The binder covered a mixed surface on its target, a bacterial sulfate permease of the SulP family (possibly just one domain of it). That surface took in the edge of a strand near the start of the chain, the aromatic-rich loop that follows, a neighboring loop and parts of the nearby helices.

The target's sequence: MRTYRITGQIFFATAEAFHAAFDFREEGLTGVVIDLQAAHFWDISAINALDRVVLKLRHHGITVDVVGMNEATATMVERIGTHDKPGATFAVGGH

The starting design, an 82-residue minibinder: SRKAKREFKEFLKNPREYLRIEKDGKKAYKKEENMKDVFREYLREEGLSEREINRFFERIMRAGSVRESKRLIEEIIRRVEN

Modelled complex:
């Protein structure tokens, strides 16, 4: 189990840094928690980056739990996000 | 206040410093300030109504590209400083 705590601003200027911070091939890892308590998502680029992280971790067989979303973030994930919707898969060529 | 303007301008210089990702670390979140709220205060101090501020952030949320988001931010700052 590995917990990633996210503090600060995720938007077009930081979305790639957010994605790059995750280790997708950590040996023996079966579960990840992404703690968004102190995170502020601004735009579609940020939500897409979260989606890519979650779906890529799942593709590697890692269970992902996203916790601590504030109401604004949860609304954006519901409206725009794909990782919490049926049929979502990691797009191998989309990086 | 002028504090919000200065703080937001500093943020725009180095946005990467306002994102921290920690693995299994315990850390005091000293910079947990919501920079969207700082920007709202800056815009409010420059005279925008709550309605205008909310509309701007809806446009940011729906921006489909880095170029569009950057343009929207630059445009609103230019509007309030002139």
């Amino acid at each position: 189990m590995r917990t990633y705590r996210i503090t600060g601003q995720i938007f077009f200027a930081t979305a790639e840094a957010f994605h790059a911070a995750f280790d997708f091939r950590e040996e023996g890892l079966t579960g990840v928690v992404i703690d968004l308590q102190a995170a502020h998502f601004w735009d579609i680029s940020a939500i897409n980056a979260l989606d890519r992280v979650v779906l890529k971790l799942r593709h590697h067989g890692i269970t992902v739990d996203v916790v601590g979303m504030n109401e604004a973030t949860a609304t954006m994930v519901e409206r725009i996000g794909t990782h919490d919707k049926p049929g979502a898969t990691f797009a191998v060529g989309g990086h | 206040s002028r504090k919000a303007k200065r703080e937001f301008k500093e943020f725009l210089k180095n946005p990467r410093e306002y994102l921290r990702i920690e693995k299994d670390g315990k850390k005091a979140y000293k910079k947990e300030e919501n920079m969207k709220d700082v920007f709202r205060e800056y815009l409010r101090e420059e005279g925008l109504s709550e309605r205008e501020i909310n509309r701007f952030f809806e446009r940011i949320m729906r921006a489909g590209s880095v170029r569009e988001s950057k343009r929207l931010i630059e445009e609103i700052i230019r509007r309030v400083e002139n």

In the starting model, the binder's strand paired with the target's strand around Arg5 and Thr7, while its helices and loops rested against the target's Phe11, Phe12 and Trp42. Every structure and outcome here came from a prediction of the interface, and none from an experiment. A script chose the mutations, and each trial was built on and compared with the best design so far, the current lead.

The first trial, Tyr18Phe, was predicted to be damaging. The binder's loop residue Tyr18 had shared a backbone hydrogen bond with the target's Gln9, and the mutant could not be placed on the target with confidence. Phenylalanine offers the same backbone and lacks only the hydroxyl, so that contact did not explain the loss.

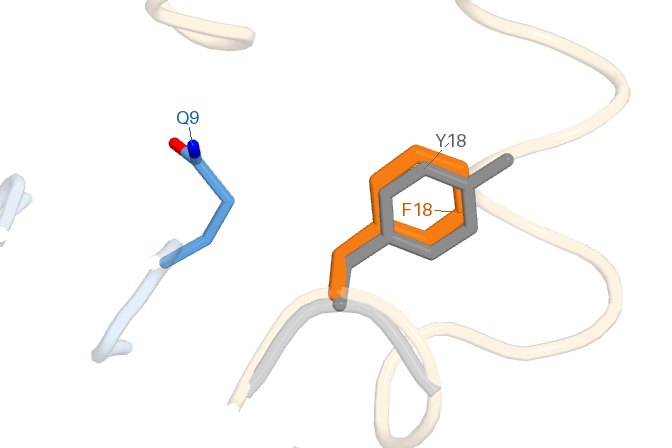
Tyr18Phe beside the target's Gln9, with the old side chain in gray, the new one in orange and target residues in blue. Here and below, any dashes link polar atoms that lie close in one sampled model; the text goes by what most predictions agree on, which may be fewer bonds.

Ile73Pro was computed to be unfavorable. Ile73, in the binder's fourth helix, had packed against the target's Phe12, and with proline no reliable binding arrangement emerged. Proline lacks the backbone NH that a helix needs, so it may have distorted the helix facing that ring.

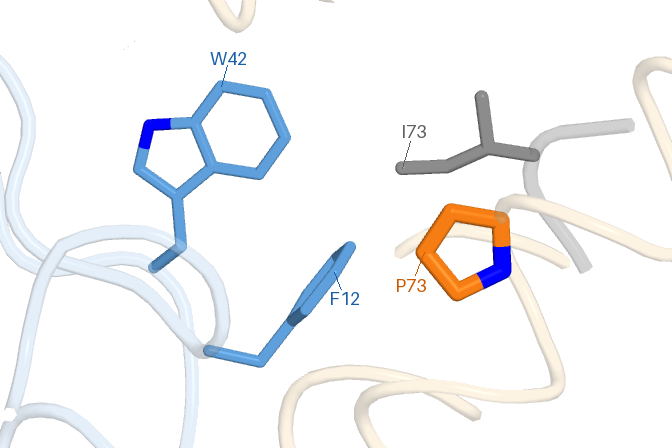
Ile73Pro with the target's Phe12 and Trp42.

With Glu33Leu, predicted affinity decreased. The binder's Glu33, in a loop, had hydrogen-bonded to the target's Gln9 through its backbone, whereas the leucine version had no well-defined position on the target. A greasy side chain may have been a poor fit for a spot that probably faced water.

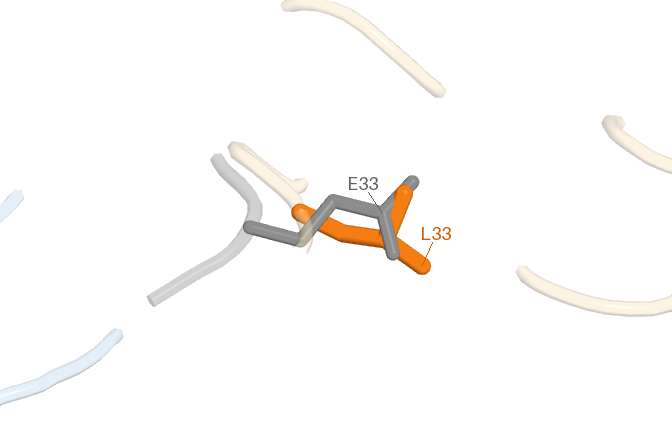
Glu33Leu, with no target residue close enough to be drawn.

Val66Leu was predicted to diminish binding. Like Ile73, Val66 sat in the binder's fourth helix against the target's Phe12, and again the mutant's placement was uncertain. Leucine is just as nonpolar but reaches farther, and it may have crowded a snug fit.

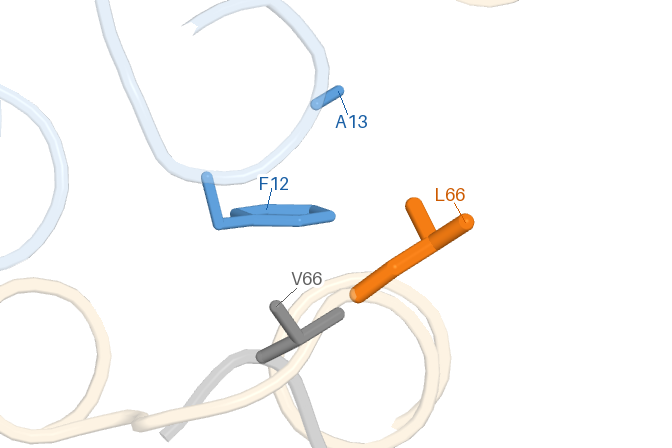
Val66Leu near the target's Phe12 and Ala13.

Glu32Gln was predicted to boost binding greatly, and it became the current lead. In the binder's loop, Glu32 had simply rested against the target's Ala38. Gln32 instead hydrogen-bonded to the target's Gln9, and its backbone bonded to His40. Replacing a carboxylate with an amide keeps the reach, removes the charge and adds a hydrogen-bond donor, which probably suited this polar patch.

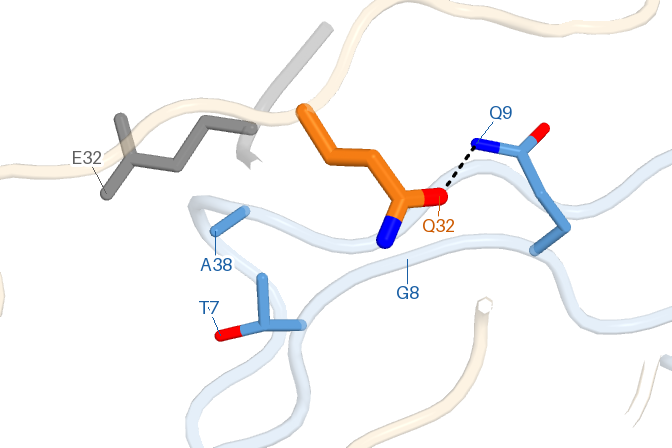
Glu32Gln among the target's Thr7, Gly8, Gln9 and Ala38.

Predicted affinity fell sharply with Ile21Thr. From the binder's strand, Ile21 had packed into a hydrophobic patch formed by the target's Ile6, Phe18 and Ala21. Threonine kept Ile6 and Ala21 and touched Tyr4, but no longer reached Phe18. Elsewhere, the binder's Arg16 left the target's Ala17, and Gln32 lost its bond to Gln9. The smaller, more polar side chain apparently filled the patch poorly and loosened the wider interface.

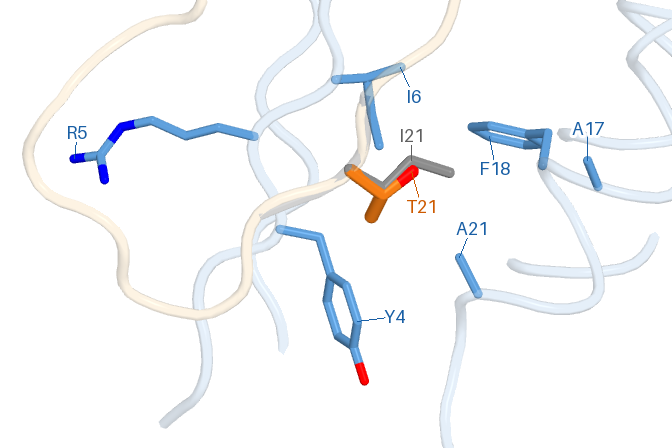
Ile21Thr facing the target's Tyr4, Ile6, Phe18 and Ala21.

Asp24Asn was predicted to be tolerated, with little change either way. Just past the binder's strand, Asp24 had formed a salt bridge with the target's Arg2 and an extra hydrogen bond to the backbone of Thr3. Asparagine gave up both, but kept the packing on Arg2 and the backbone pairing with Thr3. The charge therefore seemed dispensable, as is common for exposed salt bridges. The current lead kept Asp24.

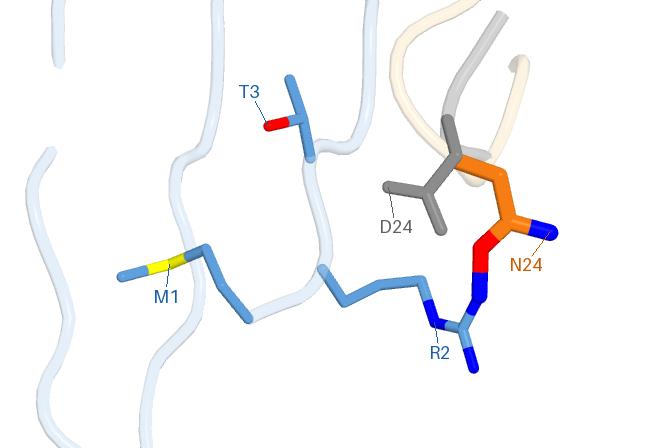
Asp24Asn beside the target's Met1, Arg2 and Thr3.

Ile21Tyr and Met35His, made together, were computed to be highly unfavorable. Tyrosine touched only Ala21 of the target's hydrophobic patch. In the binder's second helix, His35 still leaned on the target's Gln9 but lacked the backbone hydrogen bond that Met35 had made to it. The binder's Tyr18 and Gln32 also lost their bonds to Gln9, and Pro15 left the target's Ala13. New contacts with the target's Thr7, Gly8 and His40 did not compensate. Either mutation could have been responsible.

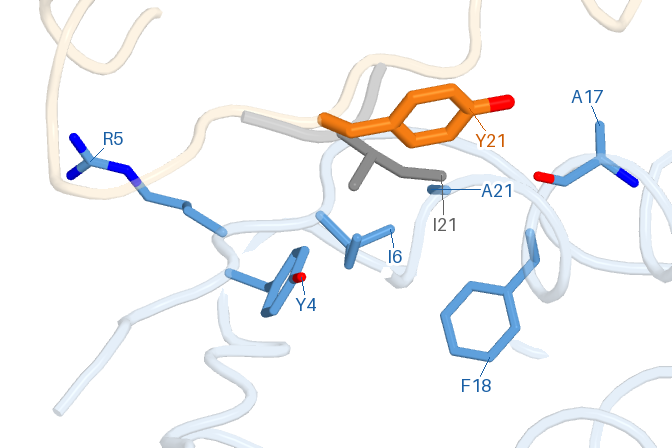
Ile21Tyr with the target's Ile6, Phe18 and Ala21.

The next trial combined Ile21Leu with Glu22Met and was predicted to be severely damaging. Ile21 had filled the hydrophobic patch while Glu22 paired its backbone with the target's Arg5. Neither replacement held a consistent contact, and the binder sat differently on the target. Leucine branches farther from the backbone than isoleucine and favors strands less, while methionine removes an acid near an arginine, but their effects could not be separated.

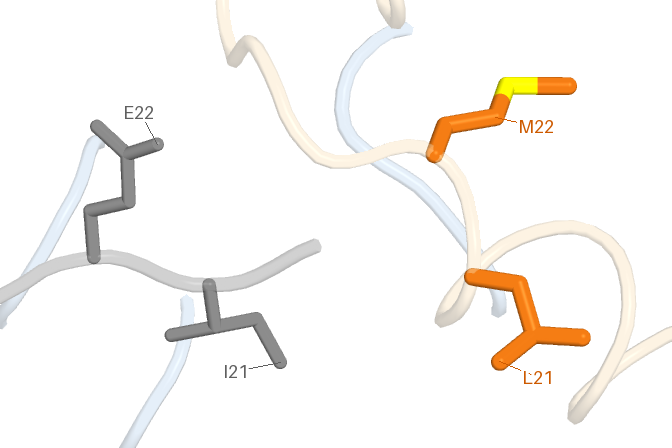
Ile21Leu and Glu22Met, with the old binder laid onto the new pose and no target residue close enough to be drawn.

Glu33Asp left predicted affinity essentially unchanged and was not carried forward. The shorter acid preserved the backbone hydrogen bond to the target's Gln9, suggesting that side-chain length mattered little here.

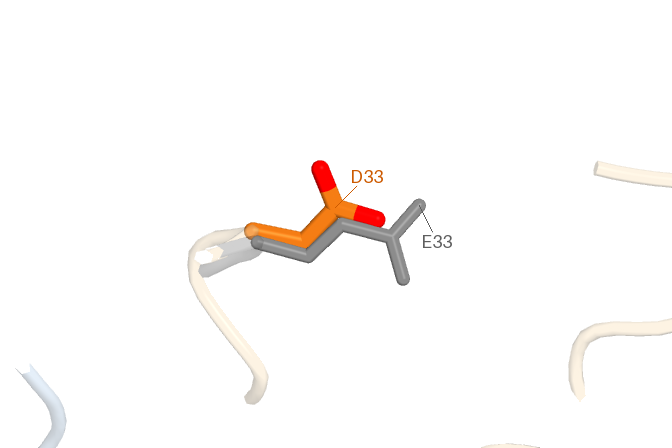
Glu33Asp, with no target residue near enough to appear.

Pairing Tyr18His with Asp24Lys was predicted to diminish binding drastically. No dependable model of the complex remained to compare with the old bonds from Tyr18 to the target's Gln9 and from Asp24 to its Arg2 and Thr3. Lysine would put a positive charge next to Arg2, a harsher change than neutral asparagine. However, replacing Tyr18 had already hurt in the earlier trial, so repulsion was only one possible cause.

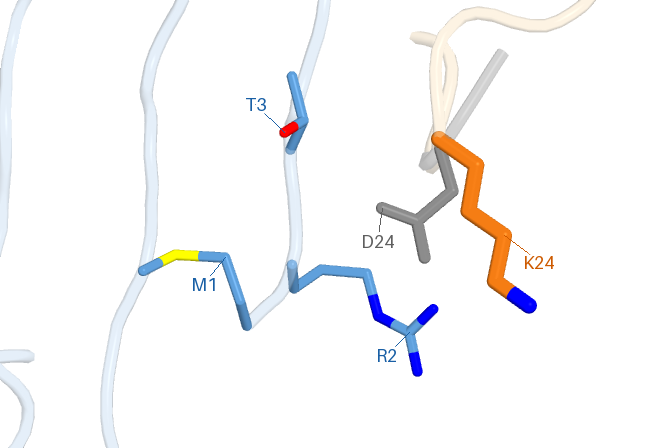
Asp24Lys near the target's Met1, Arg2 and Thr3.

Glu33Lys was predicted to be advantageous and joined Gln32 in the current lead. Lysine made the same backbone hydrogen bond to the target's Gln9, so direct contacts did not account for the gain. Taken with the leucine and aspartate results, this suggested an exposed position that accepted charged side chains, with a positive one preferred.

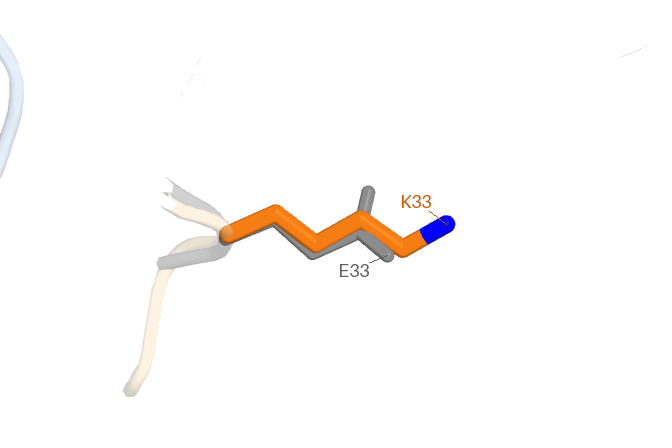
Glu33Lys, with no target residue within drawing range.

Predicted affinity decreased with Met61Val. In the binder's third helix, Met61 had packed against the target's Asp43 and Met76 while forming a backbone hydrogen bond with Ile44. Valine kept only that bond, and the binder's Lys36 lost its bond to the backbone of the target's Trp42. Valine was probably too short to span the gap that flexible methionine had filled.

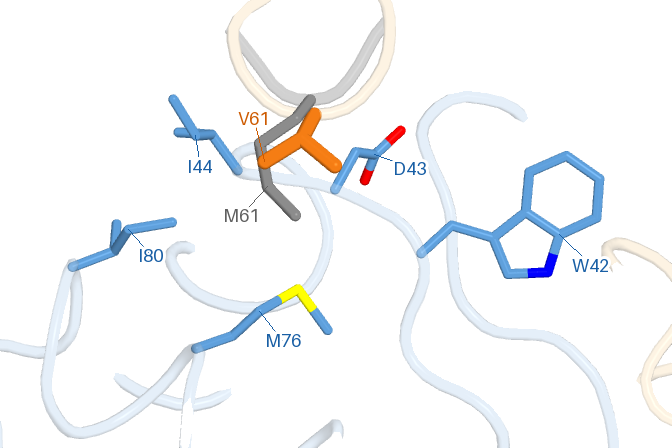
Met61Val near the target's Asp43, Ile44 and Met76.

Together, Arg20Lys and Arg62Trp were computed to be favorable, and both entered the current lead. On the binder's strand, lysine retained the arginine's backbone pairing with the target's Thr7. In the third helix, Arg62 had only grazed the target's Ile44, whereas tryptophan packed against both Ile44 and Ile80, although the binder's Lys36 lost its bond to the target's Trp42 backbone. A broad ring covering exposed nonpolar side chains was a plausible source of the gain, but neither mutation was tested alone.

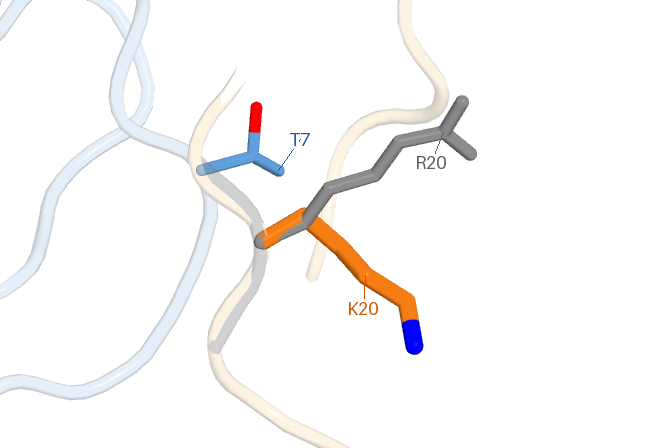
Arg20Lys beside the target's Thr7.

Phe11Trp with Ile21Tyr was predicted to be very damaging. In the binder's first helix, tryptophan met the same target residues as the phenylalanine had: Gln9, Phe11 and Trp42. Tyr21 again lost the target's Ile6 and Phe18, and the binder's Lys27 lost a backbone hydrogen bond to Arg5. The contacts cast more suspicion on the bulky tyrosine, without clearing the tryptophan.

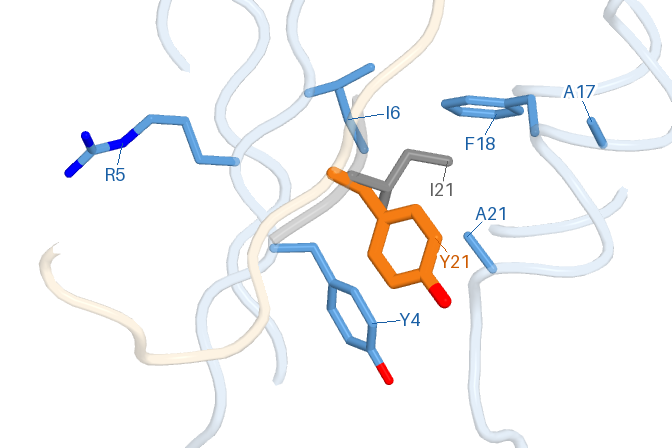
Ile21Tyr amid the target's Tyr4, Ile6, Phe18 and Ala21.

Ile21His and Gln32Asn together brought a large decrease in predicted affinity. Like tyrosine, histidine reached only Ala21 in the target's patch. Asparagine kept the backbone bond to the target's His40, but shifted its packing from Gly8 to Thr7 and lost the bond to Gln9, perhaps because it was too short. The binder's Lys27 again let go of Arg5, while its Lys70 gained contact with the target's Phe12. Both mutated positions lost contacts, so the blame could not be assigned to one.

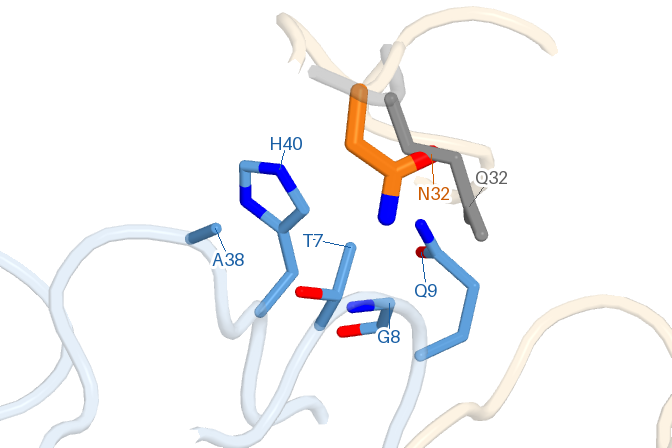
Gln32Asn among the target's Thr7, Gly8, Gln9 and His40.

The best design overall carried Arg20Lys, Glu32Gln, Glu33Lys and Arg62Trp. Its interface was modelled with confidence, and it was predicted to bind far better than the starting design.

Its sequence: SRKAKREFKEFLKNPREYLKIEKDGKKAYKKQKNMKDVFREYLREEGLSEREINRFFERIMWAGSVRESKRLIEEIIRRVEN

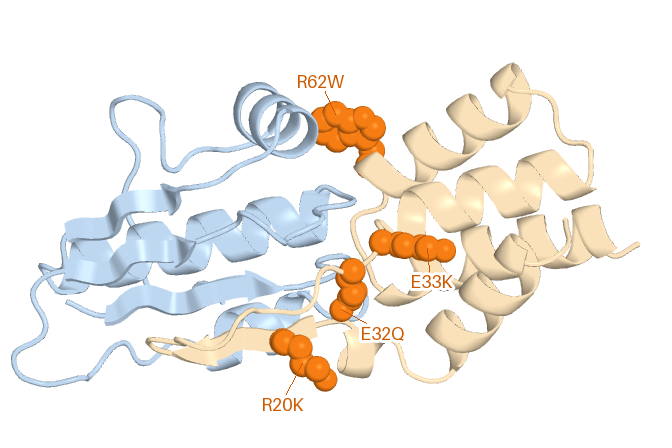
The final complex, with the target in pale blue, the binder in pale orange and the side chains that differ from the start as orange spheres.

For this target, the predictions favored a binder strand paired along Thr3, Arg5 and Thr7, with isoleucine at binder position 21 filling the patch of Ile6, Phe18 and Ala21. Every design that replaced that isoleucine fared much worse, though only threonine was tried alone. Around the target's Gln9, they favored glutamine at binder position 32, lysine rather than leucine at 33, and keeping Tyr18.

On the nonpolar surfaces, the predictions favored the binder's Val66 and Ile73 against the target's Phe12, and a long side chain such as methionine at 61 to reach the target's Met76. Tryptophan at 62, covering the target's Ile44 and Ile80, was favored in combination with lysine at 20. Binder position 24 accepted either aspartate or asparagine. The changes to avoid were polar or aromatic residues at 21, a shortened side chain at 61, leucine at 66, proline at 73 and, less certainly, a positive charge beside the target's Arg2.